Biochemist: The target is a bacterial protein with an NADPH-dependent FMN reductase-like domain.

Its sequence is: MSPEGPRLAVVSSSMSPTSRSRVGALACADAIRAAGGEADFLDLAEIQLLAYPRSGDDPALLDLVERFNAADGWVVATPTYNFGPSGTLLTFLHYALGSDRGAKWRPFVILTSLAGLRTAMSTDGLARTILHERAAVQVGPPLLMTAADLDSESGAVTSFFGDRIDGQMAALVAYAQAWRTSLRTDDEE

The starting design, an 88-residue minibinder, is: MDDEDEDEKKERIEILEYELEKAREHLESSPETLKKMIKHLAKRAKKRGYDSDEYDQAEDLLERVSRINKKSVENYMEEIKEKIEELQ

This is the structural model for those sequences.
């Protein structure tokens, strides 16, 4: 079967049932599909992670790590806890980033939910971690999602924020497609 | 209600201004990032010889996508500036 477009992993790291970052992550997945990509939604709320390395044998974690590392690019969505990304996301990355030394230059976008400016700075550390470990390409500025970016009636993202999601997901899909061609050539070796 | 609206407006403007700062930083760094990606593609093509039309096509696509993405970021920066003006 011939793949029709790039596969992007959308990592949702919130454990809260009312999470803005989860709403944003789902909107990113929809926008990826609208741009011609496949979205693989990796919901970290579905597993219970123990501090590295104690979950290393967990089949559910190993499945998520495999899907993450096989993707042509990523959306990494996180709430902001104590001026940083969720601990669940960082724990997941401890497992996932250590297992794939050959998958460099993949495109990514960060989405974070936040209440104010001081918490907005939390994405700098996450982007730097991904860049250093994978030489990955951040294809746009971080998506910074606040309560004003949700429609109070529907609970969906506003058109203002949705337009930014659409633009960044189109870029993500396009970069992933270009880089995917190079990766497939190497994979046959 | 009115005092709460002023505080929320101020916080929203601060976040939008930070987003503009991040967009400017992205636009300033992205040409160097593209150069690095293209150099990496060239190294892989050299490793495999000169016969891979796929590497040429990927390079052309990366350059095109980079130009389209730059315009997209510039456009939403203007939307953010307009939103800030509306809130002020």
């Amino acid at each position: 079967m011939s793949p029709e477009g790039p596969r992007l992993a959308v990592v949702s790291s919130s454990m809260s049932p009312t999470s803005r970052s989860r709403v944003g992550a789902l909107a990113c997945a929809d926008a990826i599909r609208a741009a011609g990509g496949e979205a693989d939604f990796l919901d970290l709320a579905e597993i219970q992670l123990l501090a590295y390395p104690r979950s290393g044998d967990d089949p559910a974690l190993l499945d998520l790590v495999e899907r993450f590392n096989a993707a042509d690019g990523w959306v990494v969505a996180t709430p902001t806890y104590n001026f940083g990304p969720s601990g669940t996301l960082l724990t997941f990355l401890h497992y996932a980033l250590g297992s794939d030394r050959g998958a460099k230059w993949r495109p990514f976008v960060i989405l974070t939910s936040l209440a104010g400016l001081r918490t907005a700075m939390s994405t700098d550390g996450l982007a730097r971690t991904i860049l250093h470990e994978r030489a990955a390409v951040q294809v746009g500025p971080p998506l910074l999602m606040t309560a004003a970016d949700l429609d109070s009636e529907s609970g969906a993202v506003t058109s203002f924020f949705g337009d930014r999601i659409d633009g960044q997901m189109a870029a993500l899909v396009a970069y992933a497609q270009a880089w995917r061609t190079s990766l497939r050539t190497d994979d046959e070796e | 209600m009115d005092d709460e609206d002023e505080d929320e407006k101020k916080e929203r403007i601060e976040i939008l201004e930070y987003e503009l700062e991040k967009a400017r930083e992205h636009l300033e760094s992205s040409p160097e990032t593209l150069k690095k990606m293209i150099k990496h593609l060239a190294k892989r093509a050299k490793k495999r010889g000169y016969d891979s039309d796929e590497y040429d096509q990927a390079e052309d696509l990366l350059e095109r996508v980079s130009r389209i993405n730059k315009k997209s970021v510039e456009n939403y920066m203007e939307e953010i500036k307009e939103k800030i003006e509306e809130l002020q």

How does it sit?

Structural biologist: Two helices lie against the target. On the first, I15 and Y18 cover the target's L114, L117 and L144, while M37 and H40 meet its W105. On the second, V65 rests against the target's A174 and Y175, and Y76 against its P141 and R164. None of these binders was made or tested; all structures and binding effects are predictions.

Biochemist: The first trial is K83R, where the binder's lysine lies against the target's F160.

Structural biologist: Predicted affinity falls sharply. Arginine still reaches F160, but the binder's K36 and H40 lose contact with the target's W105 and W179, respectively. The local contacts don't explain so large a drop.

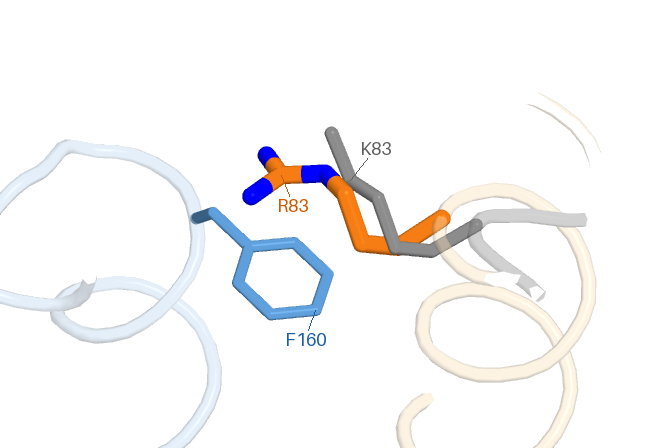
K83R beside the target's F160, with the old side chain gray, the new one orange and target residues blue. Only one of the repeated predictions is pictured each time, with dashes for its possible hydrogen bonds; the text counts only contacts that most of the models share.

Biochemist: What about N69R? The asparagine hydrogen-bonds to the target's V139 backbone and touches A171 and Y175.

Structural biologist: The modelled interaction gets much weaker. Arginine keeps only Y175, and is probably too long for a spot where a compact amide can bond to the backbone.

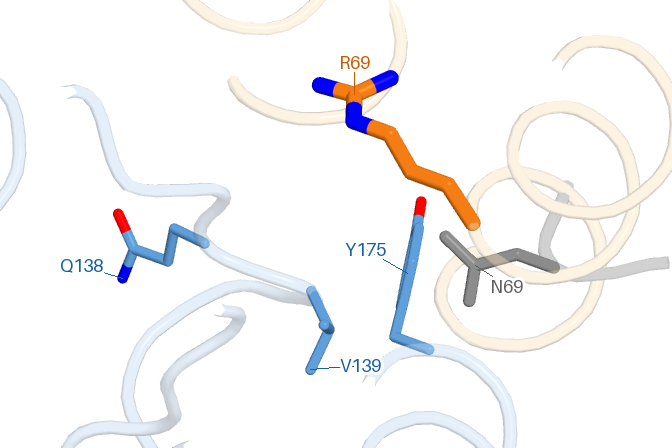
N69R with the target's Q138, V139 and Y175, the old binder overlaid on the new pose.

Biochemist: L16Q changes a first-helix leucine that rests on the target's F160.

Structural biologist: Predicted binding is greatly reduced, and no reliable pose emerges. A polar amide presumably cannot reproduce leucine's nonpolar fit against the ring.

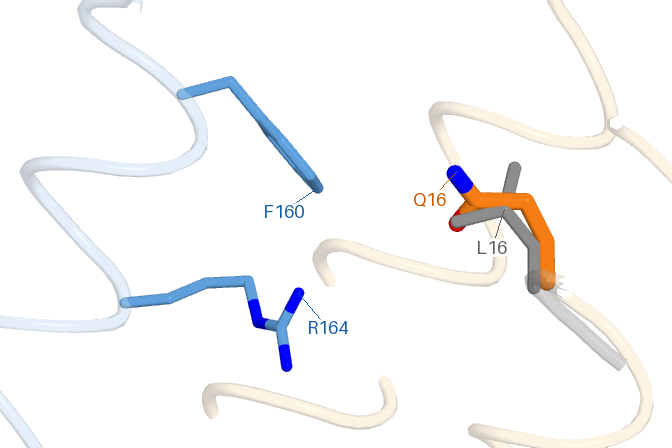
L16Q with the target's F160 and R164.

Biochemist: And R44Q, where the arginine forms a salt bridge with the target's D186?

Structural biologist: Predicted binding is essentially unchanged. Glutamine leans on the target's L183 instead, so either the bridge contributes little or the new contact offsets it. The starting design remains the current lead.

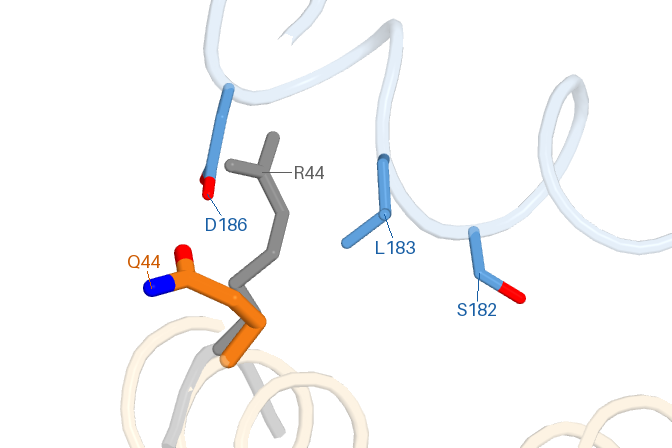
R44Q with the target's S182, L183 and D186.

Biochemist: S66L replaces a serine that only grazes the target's Y175.

Structural biologist: The modelled interaction stays about as strong, and the replacement is not kept. Leucine also just brushes Y175, so the extra nonpolar bulk apparently finds little to cover.

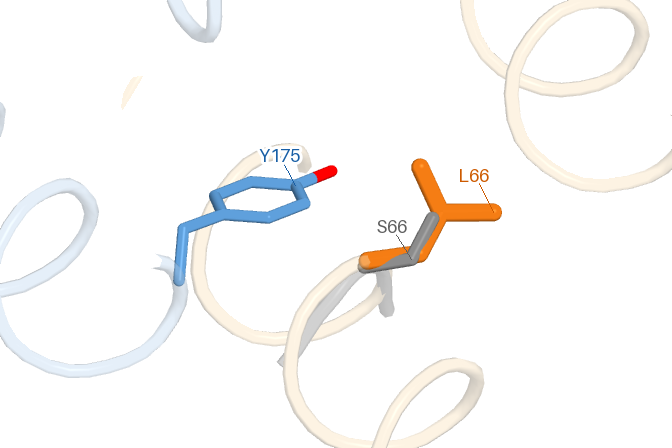
S66L beside the target's Y175.

Biochemist: E54D shortens a glutamate that hydrogen-bonds to the target's T185.

Structural biologist: That is predicted to diminish binding. Aspartate makes no lasting target contact, and the binder's K36 and H40 lose their tryptophan contacts. It may be carrying the same negative charge without a bond to compensate.

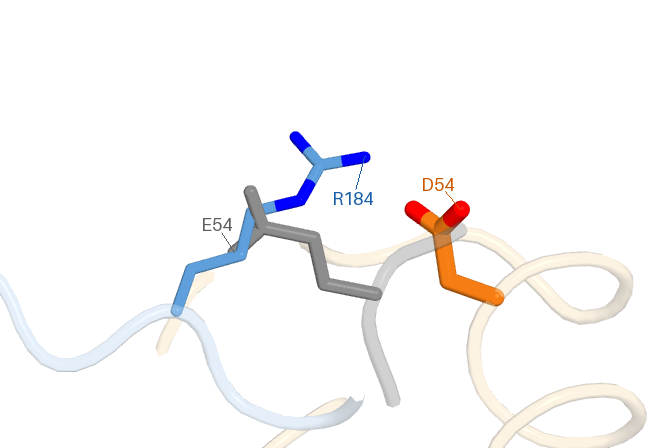
E54D near the target's R184, the old binder overlaid on the new pose.

Biochemist: How does L16K fare, at the leucine against the target's F160?

Structural biologist: Predicted affinity falls steeply, and the binder cannot be placed with confidence. A flexible, charged side chain is likely a poor substitute for leucine's shape and hydrophobicity.

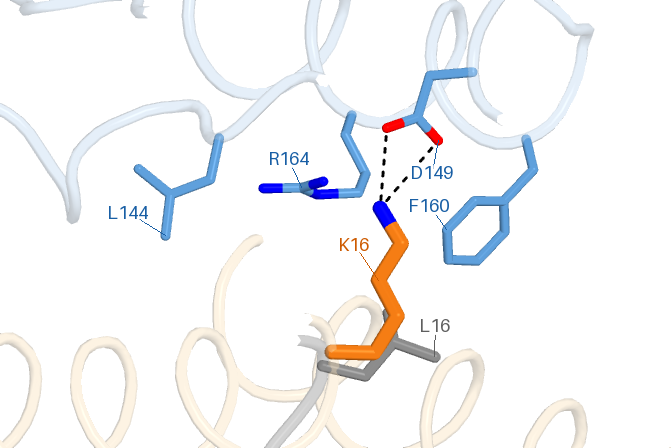
L16K with the target's L144, D149, F160 and R164.

Biochemist: L41A trims a leucine in contact with the target's W179.

Structural biologist: The modelled interaction gets weaker. Alanine misses W179 and only skims the target's L183, suggesting that a methyl group is too small to fill this space.

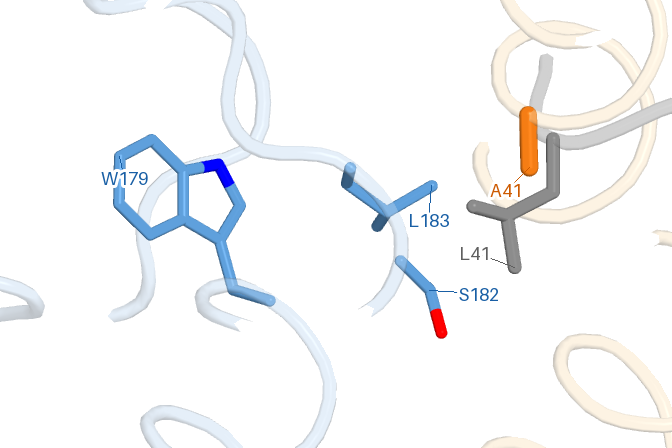
L41A with the target's W179, S182 and L183.

Biochemist: What does K22R do? The lysine forms a salt bridge with the target's D124 and lies against P142.

Structural biologist: It reduces predicted binding. Arginine keeps the bridge but leaves P142, and the binder's N69 loses its bond to the target's V139 backbone. The bulkier tip may disturb the fit.

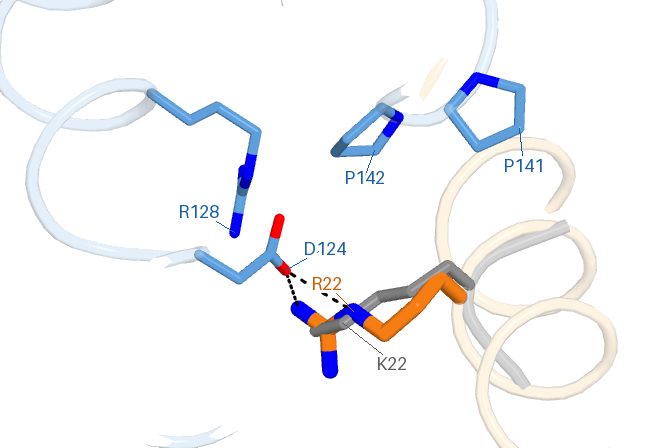
K22R with the target's D124, R128, P141 and P142.

Biochemist: Then L62A, where the leucine sits against the target's Y175 and A178.

Structural biologist: Predicted affinity falls. Alanine has no stable target contact, and the binder's V65 and N69 lose the target's A174 and A171, respectively. Leucine's nonpolar bulk probably helps seat the second helix.

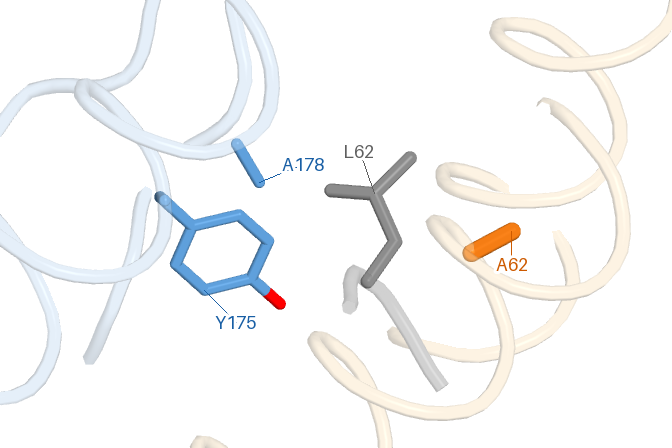
L62A with the target's Y175 and A178.

Biochemist: E19S replaces a glutamate that touches the target's L144 and forms a salt bridge with R164.

Structural biologist: Predicted binding is improved, making this the current lead. Serine loses the bridge and scarcely reaches L144, so no new contact explains the gain. Perhaps confining a charged group beside that leucine costs more than the bridge repays.

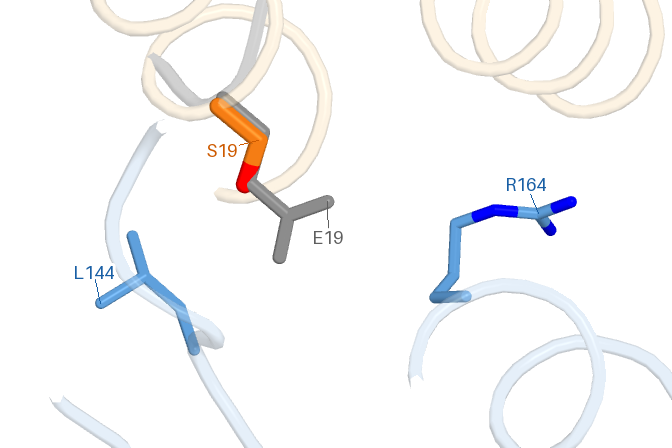
E19S with the target's L144 and R164.

Biochemist: With E19S carried forward, what about M37V? In this design the methionine touches the target's W105 and L183.

Structural biologist: The modelled interaction is weaker than the current lead's. Valine keeps both partners, so the contacts don't explain it. A shorter, beta-branched side chain may fill the space less well, and is generally less favorable in a helix.

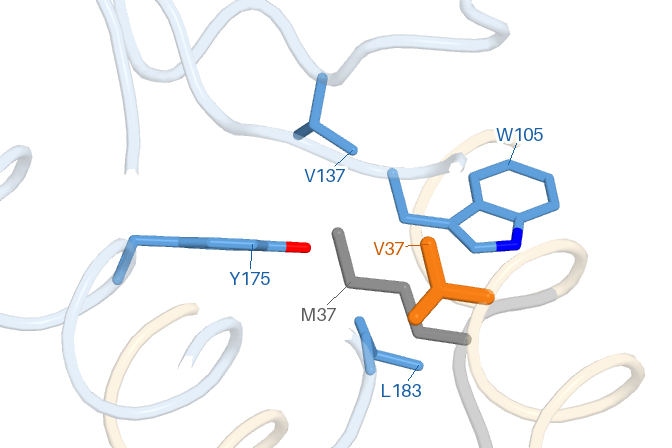
M37V with the target's W105, V137, Y175 and L183.

Biochemist: K22R comes up again, now alongside E19S. The lysine still engages the target's D124 and P142.

Structural biologist: The replacement is predicted to diminish binding here too. This time arginine keeps P142 and loses the D124 bridge. In neither background does it hold both, which suggests lysine fits better despite the equal charge.

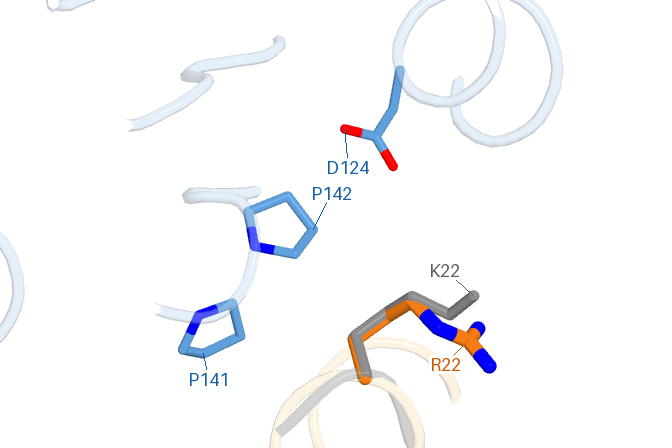
K22R in the E19S design, with the target's D124, P141 and P142.

Biochemist: L16V puts a smaller nonpolar residue in place of the leucine on the target's F160.

Structural biologist: Predicted binding is drastically reduced, with no trustworthy pose. Taken with glutamine and lysine, this suggests the position needs leucine's reach and shape as well as its hydrophobicity.

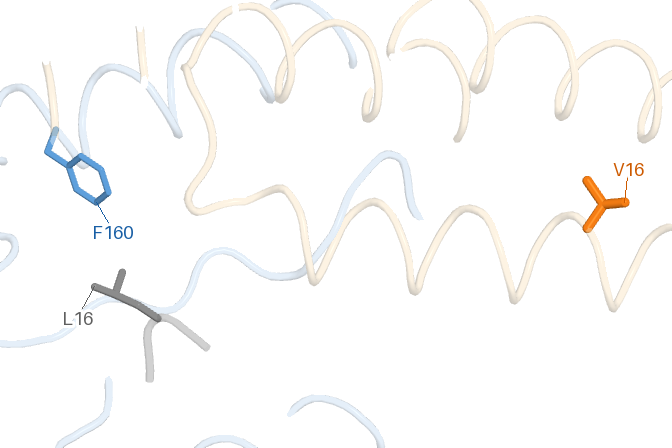
L16V beside the target's F160, the variant overlaid on the earlier design's pose.

Biochemist: And L62E? In the current lead, that leucine contacts the target's L183.

Structural biologist: Predicted affinity falls a long way. Glutamate finds no steady partner, and the binder's H26 and N69 shift their hydrogen bonds from the target's V139 backbone to G140. As with alanine, nonpolar packing is lost, and the charge probably adds a penalty.

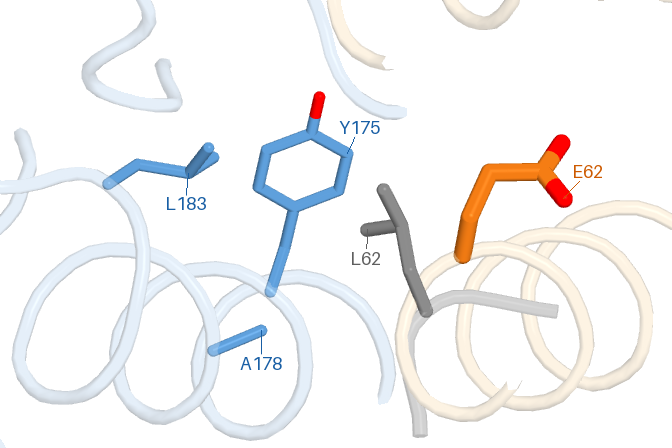
L62E with the target's Y175, A178 and L183.

Biochemist: E54R reverses the charge of a glutamate that, in the current lead, has no lasting target contact.

Structural biologist: The modelled interaction gets stronger, and this becomes the current lead. Arginine makes no stable target contact either, so the effect looks indirect. The binder's R44 now touches the target's L183 and bonds to its backbone, while H26 bonds to the target's G140 instead of V139. Positive charge may suit the target's acidic tail, which would also fit the aspartate result, but the contacts don't establish that.

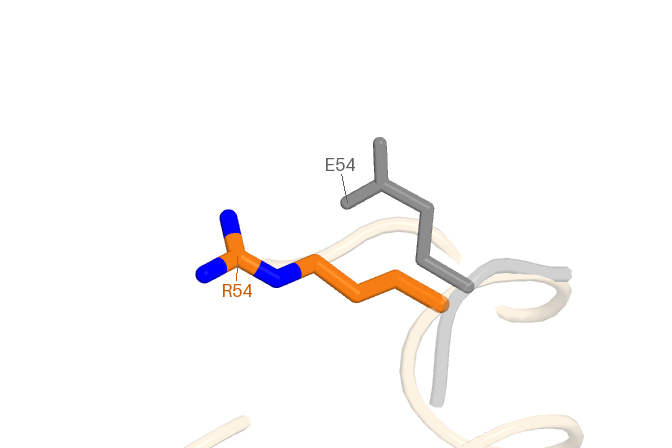
E54R, with no target residue close enough to be drawn.

Biochemist: Which design is best overall?

Structural biologist: E19S+E54R, whose predicted binding is greatly improved over the start, with a confidently modelled interface.

Its sequence is: MDDEDEDEKKERIEILEYSLEKAREHLESSPETLKKMIKHLAKRAKKRGYDSDRYDQAEDLLERVSRINKKSVENYMEEIKEKIEELQ

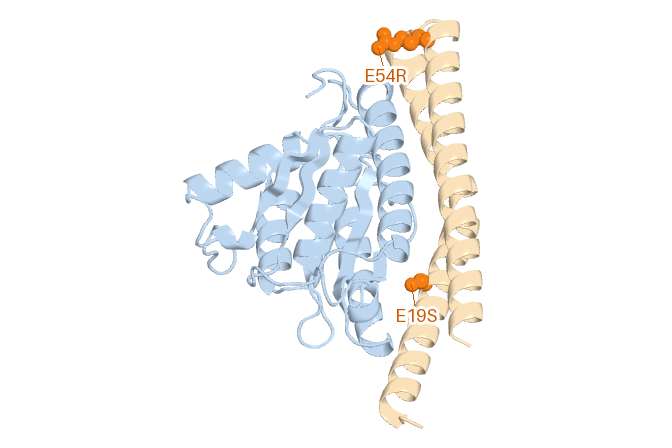
The whole final complex, target pale blue and binder pale orange, with E19S and E54R as orange spheres.

Biochemist: So what does this target want from a binder?

Structural biologist: The predictions favor nonpolar side chains of the right size: leucine at binder position 16 against the target's F160, methionine at 37 by its W105, and leucines at 41 and 62. The binder's I15, Y18, V65 and Y76 also line the interface, though none was varied.

Among polar residues, they favor lysine at binder position 22 for the target's D124, asparagine at 69 for the backbone around its V139 and G140, and lysine at 83 beside its F160. Small, neutral serine is preferred to glutamate at 19, and arginine to glutamate at 54. Positions 44 and 66 each tolerate the replacement tried.

They argue against shrinking those nonpolar residues, putting polar or charged groups at 16 or a negative charge at 62, and using arginine at 22, 69 or 83. Nor should a salt bridge be assumed to help: predicted affinity rises when the one at position 19 is given up.